Researcher: How does a small helical binder grip a surface where leucines lie among glutamines and charged side chains? It has to cover the greasy patches without leaving polar groups buried and unpaired. The target is the ribonuclease VapC from Micrococcales, and the starting design is an 84-residue minibinder.

Target sequence: MTLVVDASAIAELLLGTQRGRRVAQAVSQEDLVAPQHLTVEVVSVLRGWYLGGHITDQEARQALQEFTLLGVRELPGVDLLDAVWDLRNNVSVYDAMYVALARELECRLLSLDARLIKAVPGTVIAP

Starting binder: MLKEESKEKIYEIIKELFGVLSKIIMDDEEAKKYIDKLIELLESGNPNQLFLFLLFIAMNYGLKGPKADEIKKLVQKIYKILKK

In silico complex, binder last:
Amino acid sequence: MTLVVDASAIAELLLGTQRGRRVAQAVSQEDLVAPQHLTVEVVSVLRGWYLGGHITDQEARQALQEFTLLGVRELPGVDLLDAVWDLRNNVSVYDAMYVALARELECRLLSLDARLIKAVPGTVIAP
Amino acid sequence: MLKEESKEKIYEIIKELFGVLSKIIMDDEEAKKYIDKLIELLESGNPNQLFLFLLFIAMNYGLKGPKADEIKKLVQKIYKILKK
Repeated sequence: MTLVVDASAIAELLLGTQRGRRVAQAVSQEDLVAPQHLTVEVVSVLRGWYLGGHITDQEARQALQEFTLLGVRELPGVDLLDAVWDLRNNVSVYDAMYVALARELECRLLSLDARLIKAVPGTVIAP
Repeated sequence: MLKEESKEKIYEIIKELFGVLSKIIMDDEEAKKYIDKLIELLESGNPNQLFLFLLFIAMNYGLKGPKADEIKKLVQKIYKILKK
């Protein structure tokens, strides 16, 4: 089955947190897809954890290497712009791209971001 | 795509993993399900899905204890092959 994943889910999966274990169960047999900006966002999330003192440089580098092994299929969003714009009052443009992709593919978006889950219930699910 | 030599190395590690996983789970049929899935993913040439499923196994069974350390070591051996 296809599942859209965002950077919150991917980062905790790669870092092996308690929430990451729940992500691992939810995604273990799924085909993972995301918008093309997922890569930048994953790096950004890991940087935040590093600057916050939650992970070491070595842990971040290991997570980045493992990210490439996941092979998340990153899809262009140029055909989703109207759907993204329609969400402009609900969520950020970055988040709207994930939601729009999930709706286009008729699948769910797996996220650990409580605000995004609340903002778009039914489309965005927690593990 | 995995080279045939790499697939053979991974096969041997999966056999070891079955033995360790059977001892931890105490249910040969459940352990066999994980191993059959790993073999299926290896034979299909799907290294990303193989890695994802290995990560799932490591997170569920590789946390603590001497048997868990064996799981982690075996999974890491496969990761090193997959990175090549």

Modeller: The structures and outcomes here are all computed, and no experiment supports them. The binder's third helix lies across the site, with F51, L52 and L55 against a hydrophobic patch that includes the target's L13, V27, L32, L69 and L70. Each variant is compared with the parent sequence, meaning the best design so far, and mutations are always in the binder.

Researcher: What happens with L52F and Y79L?

Modeller: That variant is a much poorer predicted binder, with no reliable pose. L52 normally sits against the target's V27, S28 and L32, where a rigid ring may not fit. Y79, on the fourth helix, only grazes the target's E66, but its share of the loss can't be separated.

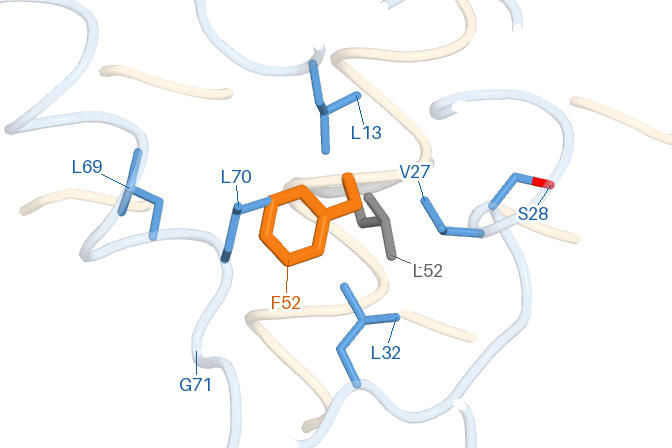
L52F laid onto the parent's pose near target V27, S28 and L32, with the old side chain gray, the new one orange and target residues blue. Throughout, dashed lines are the polar contacts of just the one model drawn; the description keeps to bonds found in a majority of the models.

Researcher: And K83L, near the end of the fourth helix?

Modeller: It is about equal as a predicted binder, so the parent sequence stays. Leucine rests on the target's Q65 and L69, which lysine hardly reaches, but the added contact brings no clear gain.

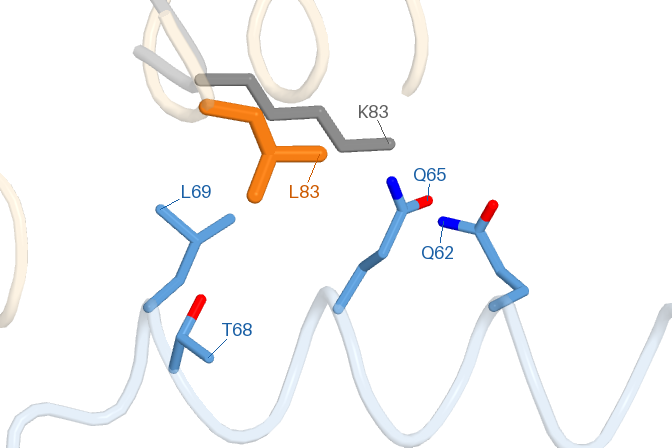
K83L beside target Q65 and L69.

Researcher: What about N48T, F53M and K83E together?

Modeller: They give a far poorer predicted binder, whose placement is uncertain. In the parent, N48 hydrogen-bonds to the backbone of target L69 and lies against L70 and G71. Threonine may be too short to make that bond, though the two more peripheral mutations could also contribute.

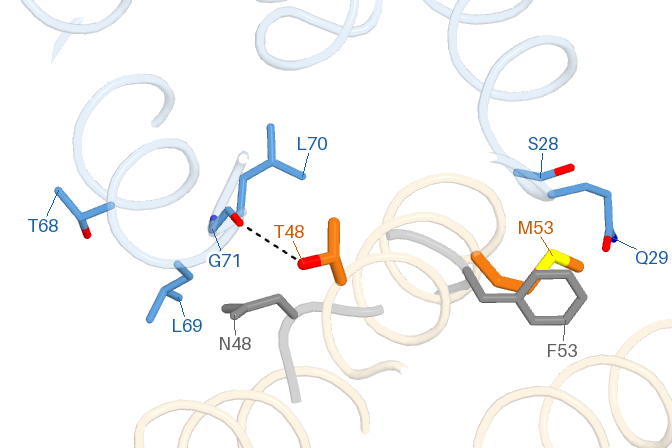
N48T and F53M with target S28, Q29, L69 and L70.

Researcher: Suppose F53M comes with N48W and L63N instead?

Modeller: This is a poorer predicted binder, again without a dependable pose. Tryptophan may be too bulky for the backbone-facing site of N48, and L63N removes the loop leucine that touches the target's R21. Neither effect is isolated.

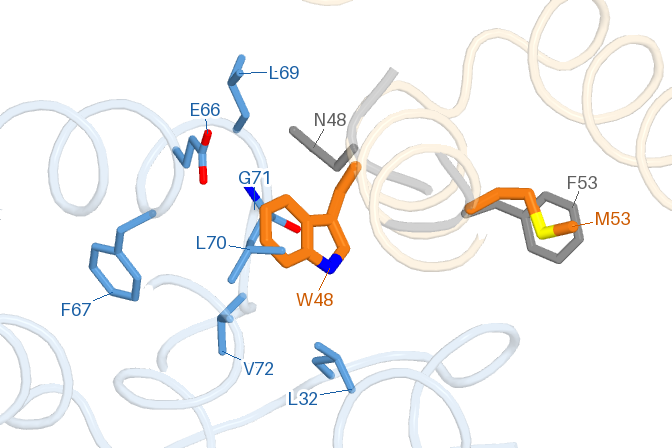
N48W and F53M laid onto the parent's pose, with target L32, L69, L70 and G71.

Researcher: How do F56G, Y79I and L82H fare?

Modeller: The result is a much poorer predicted binder that finds no clear docking position. F56 covers the target's Q25 and S28. Glycine removes that cover and tends to destabilize helices, a plausible cause, although the fourth helix changes too.

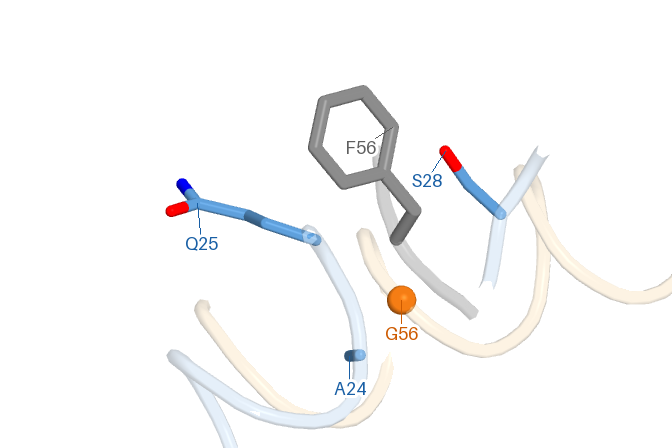
F56G opposite target A24, Q25 and S28.

Researcher: And L52Q, F53V and M59T, all on the third helix?

Modeller: That too is a far poorer predicted binder, with no trustworthy pose. Glutamine puts a polar amide where L52 meets target V27 and L32, while threonine shortens the side chain that reaches G16, R21 and A24. Lost hydrophobic packing is a likely explanation.

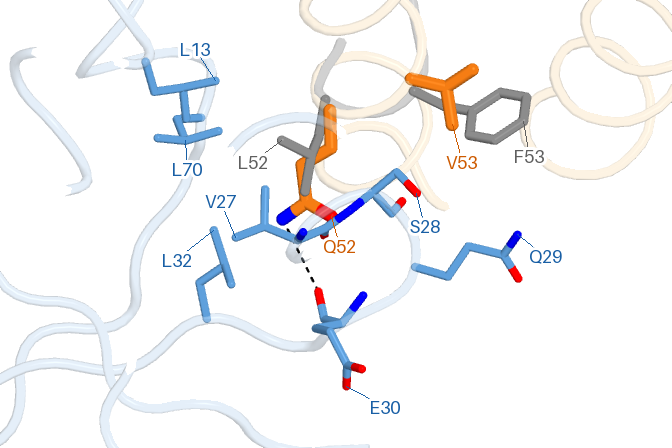
L52Q and F53V near target V27, S28, Q29 and L32.

Researcher: What does V75Y do alone?

Modeller: It makes a much better predicted binder and becomes the parent sequence. Valine has no lasting contact with the target, whereas tyrosine reaches far enough to hydrogen-bond to E66. The binder's F53, Y79 and L82 also settle against target Q29, Q65 and L69 respectively. The new bond seems to draw the fourth helix into the interface.

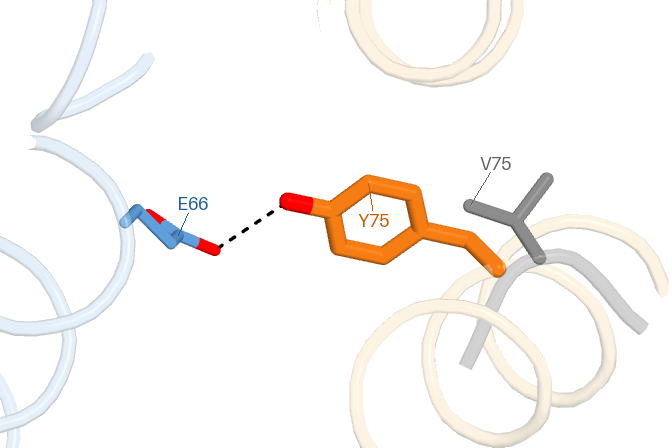
V75Y with target E66.

Researcher: What if F53Y and K83L are added to that?

Modeller: The variant is a better predicted binder, and both mutations carry forward. Y53 extends the ring's contact from target Q29 to S28, and its hydroxyl should suit that polar edge. L83 again rests on Q65 and L69. K83L made little difference earlier, which points toward Y53, but the background has changed since then.

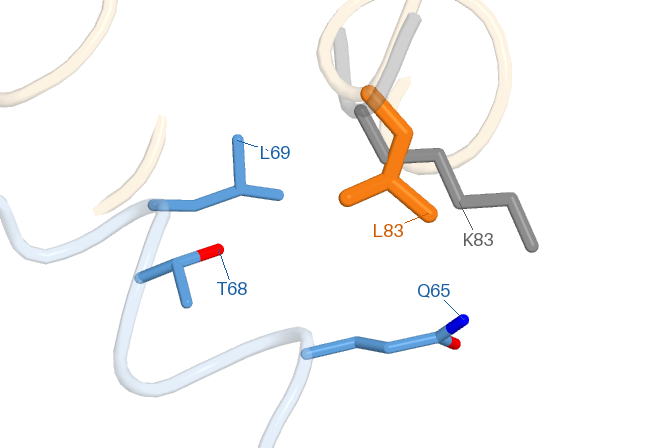
K83L with target Q65, T68 and L69.

Researcher: Histidine can also donate a hydrogen bond. What about Y75H?

Modeller: Y75H is a much poorer predicted binder. The bond to target E66 disappears, and the binder's Y79 loses its packing on Q65. Histidine is shorter than tyrosine, so reach appears to matter as well as the ability to donate.

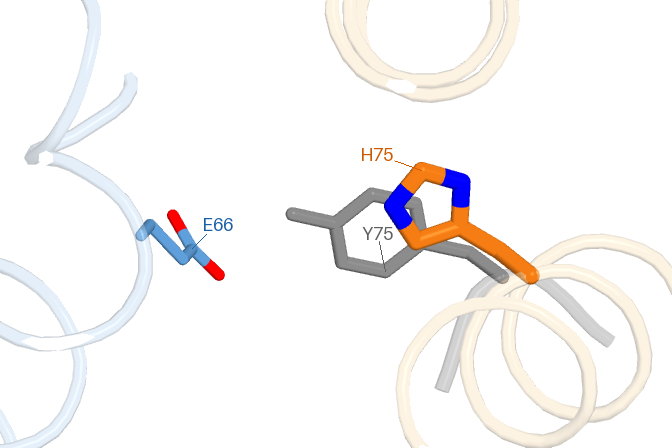
Y75H with target E66.

Researcher: How about Y53K, F56M and Y79P?

Modeller: Together they make a far poorer predicted binder. K53 leaves the target's S28 and Q29, and M56 keeps only A24. Proline, which also disrupts helices, gives up Y79's hydrogen bond to Q65 and its packing on E66. The binder's K37 and L52 lose contacts too, and a new bond from its M59 backbone to target R21 doesn't compensate.

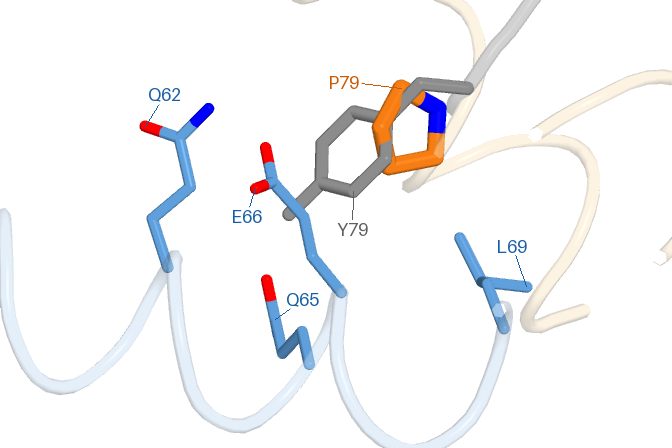
Y79P near target Q65, E66 and L69.

Researcher: And Q49K, M59L and Y79R?

Modeller: This one is a better predicted binder and takes over as the parent sequence. K49 trades a hydrogen bond to the target's E30 backbone for a salt bridge with D31. R79 keeps the bond to Q65, lies against Q62 and forms a salt bridge with E66. L59 touches less than methionine did, retaining just R21, so charge pairing is the likelier source of the gain.

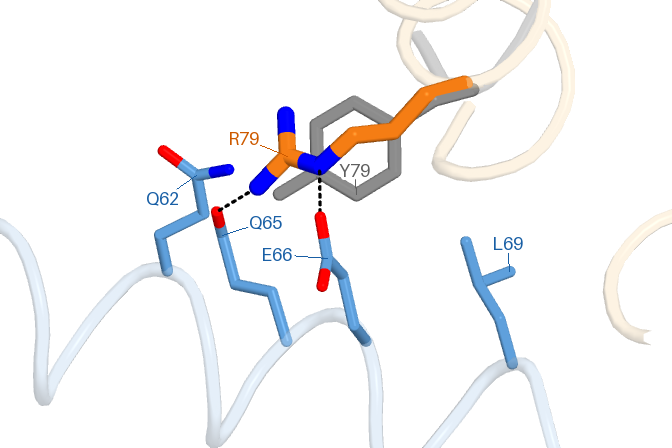
Y79R with target Q62, Q65 and E66.

Researcher: What comes of K49Q, F51L and R79K?

Modeller: A much poorer predicted binder, with no settled pose. K49Q removes the charge facing target D31, and F51L shrinks the ring that covers E66, L69 and L70. R79K keeps its charge but lacks arginine's broad hydrogen-bonding group. Any of these could be responsible.

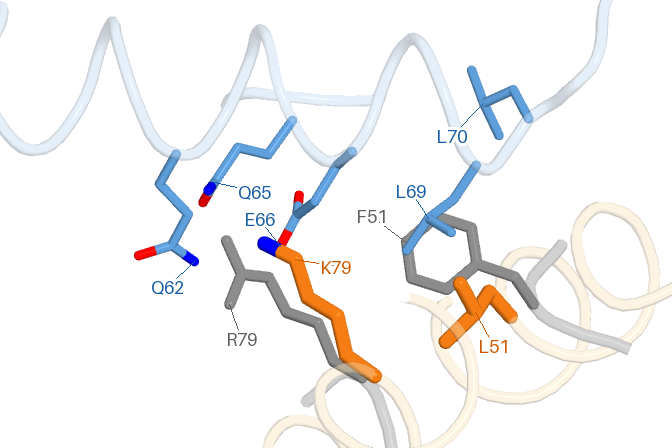
R79K and F51L laid onto the parent's pose, with target Q65, E66, L69 and L70.

Researcher: What about L2I, N48H and F56Y?

Modeller: As a predicted binder it is level with the parent sequence, which stays. H48 preserves the bond to the target's L69 backbone and adds packing on that residue. Y56 covers A24, Q25 and S28 just as phenylalanine does, and position 2 stays clear of the target.

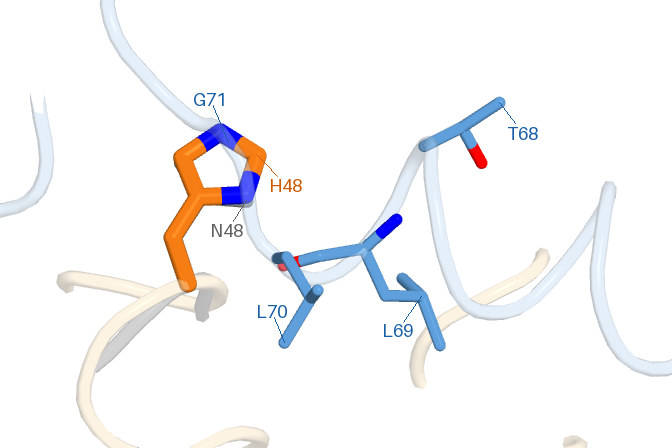
N48H beside target L69, L70 and G71.

Researcher: And F56M with L83A?

Modeller: It is neither a better nor a poorer predicted binder, so neither mutation is kept. This time M56 covers target A24, Q25 and S28, suggesting that a ring isn't essential there. A83 loses target L69, and the binder's R79 loses its salt bridge to E66, yet neither loss shows in the outcome.

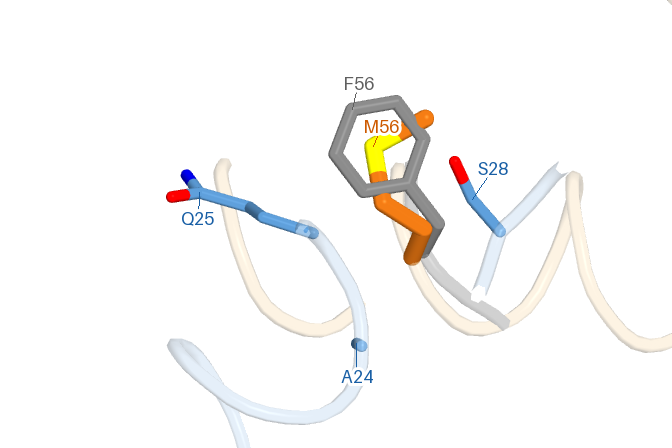
F56M against target A24, Q25 and S28.

Researcher: How does the combination of Y53Q, L55T and R79E do?

Modeller: It is a far poorer predicted binder and can't be placed reliably. E79 would put a negative charge beside the target's E66, probably replacing attraction with repulsion. The variant also removes the ring on S28 and Q29 and the leucine on L13, so the causes are mixed.

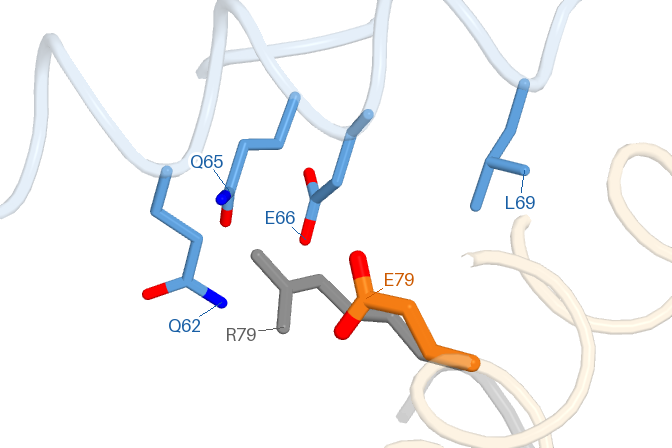
R79E near target Q62, Q65 and E66.

Researcher: What about N48K, L52I and L83V?

Modeller: These yield a much poorer predicted binder. K48 still touches target L70 and G71 but loses the bond to the L69 backbone. I52 keeps leucine's partners, while V83 lets go of Q65. The binder's Y53 also slips off Q29, and R79 loses its salt bridge. The missing backbone bond is one plausible cause, though isoleucine's branching might also shift the helix.

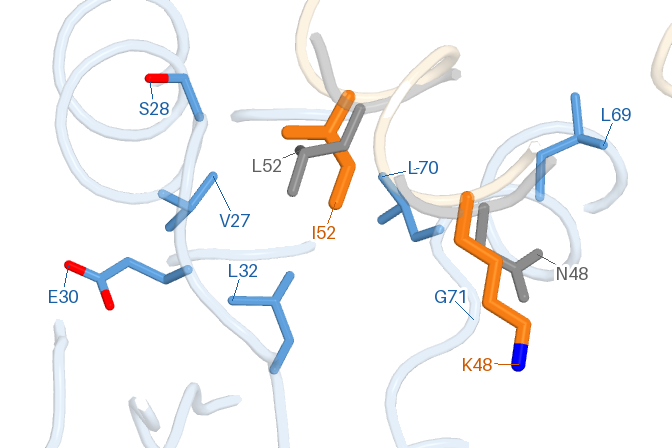
L52I and N48K with target V27, L32, L69 and L70.

Researcher: And N48H with N60E and K64D?

Modeller: That is a better predicted binder, and it becomes the parent sequence. N60 was hydrogen-bonding to target R21, whereas E60 forms a salt bridge with it and bonds to Q25. H48 keeps the L69 backbone bond, and the binder's L59 gains target G16. Since N48H appeared in a neutral variant and D64 makes no lasting contact, E60 is the likeliest contributor, though it isn't isolated.

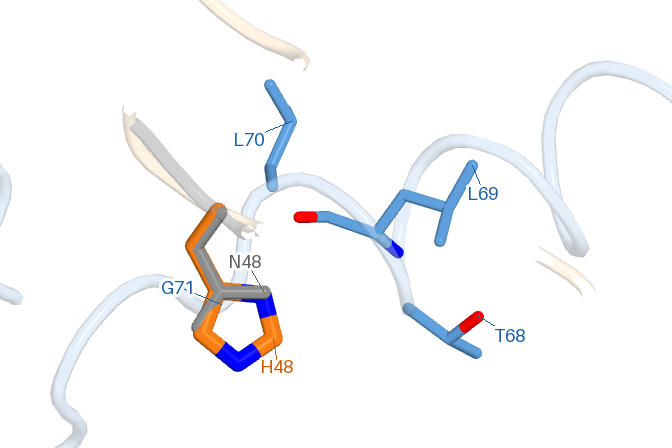
N48H with target T68, L69, L70 and G71.

Researcher: What does L59Q do?

Modeller: It gives a poorer predicted binder. Leucine lies against target G16 and R21. Glutamine loses G16 but bonds to the L13 backbone, and its own backbone bonds to R21. Those bonds may not repay the cost of stripping water from an amide.

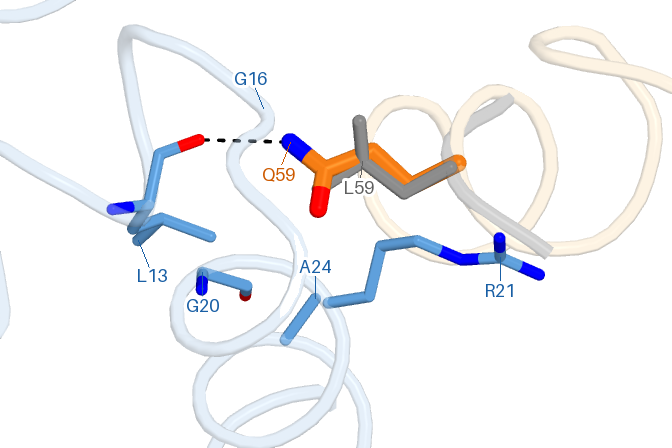
L59Q among target L13, G16 and R21.

Researcher: And Y53A?

Modeller: Alanine there makes a much poorer predicted binder. Contact with target S28 and Q29 vanishes, the binder's K37 leaves Q29, and its L52 loses L32 and L70. The binder's L63 gains R21, but that isn't enough. The tyrosine appears to keep its neighbours seated.

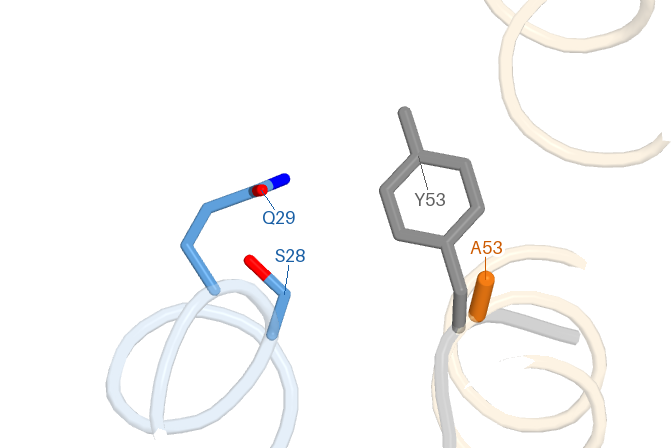
Y53A opposite target S28 and Q29.

Researcher: Which design is best overall?

Modeller: The one carrying N48H, Q49K, F53Y, M59L, N60E, K64D, V75Y, Y79R and K83L. It is a much better predicted binder than the start, and its modelled interface is confident.

Final binder: MLKEESKEKIYEIIKELFGVLSKIIMDDEEAKKYIDKLIELLESGNPHKLFLYLLFIALEYGLDGPKADEIKKLYQKIRKILLK

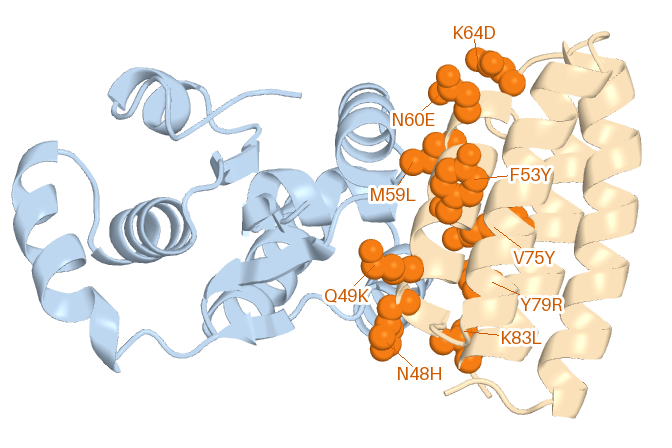
The final complex, with the target pale blue, the binder pale orange and side chains that differ from the start as orange spheres.

Researcher: So what does this target want from a binder?

Modeller: The predictions favor a hydrophobic centre ringed by matched polar groups. The binder's F51, L52 and L55 cover the target's hydrophobic patch, with a nonpolar side chain at 59 beside them. Single mutations give the clearest evidence for tyrosine at 75, reaching target E66, and for a large side chain such as tyrosine at 53, over S28 and Q29.

Combined mutations support asparagine or histidine at 48 for the target's L69 backbone, and complementary charges: binder K49 for D31, R79 for E66 and E60 for R21. Position 56 accepts phenylalanine, tyrosine or methionine, and 83 is fairly tolerant. The predictions argue against shortening 53 or 75 and against glutamine at 59. Less directly, they discourage replacing L52, putting an acid at 79, or placing glycine or proline in the contacting helices.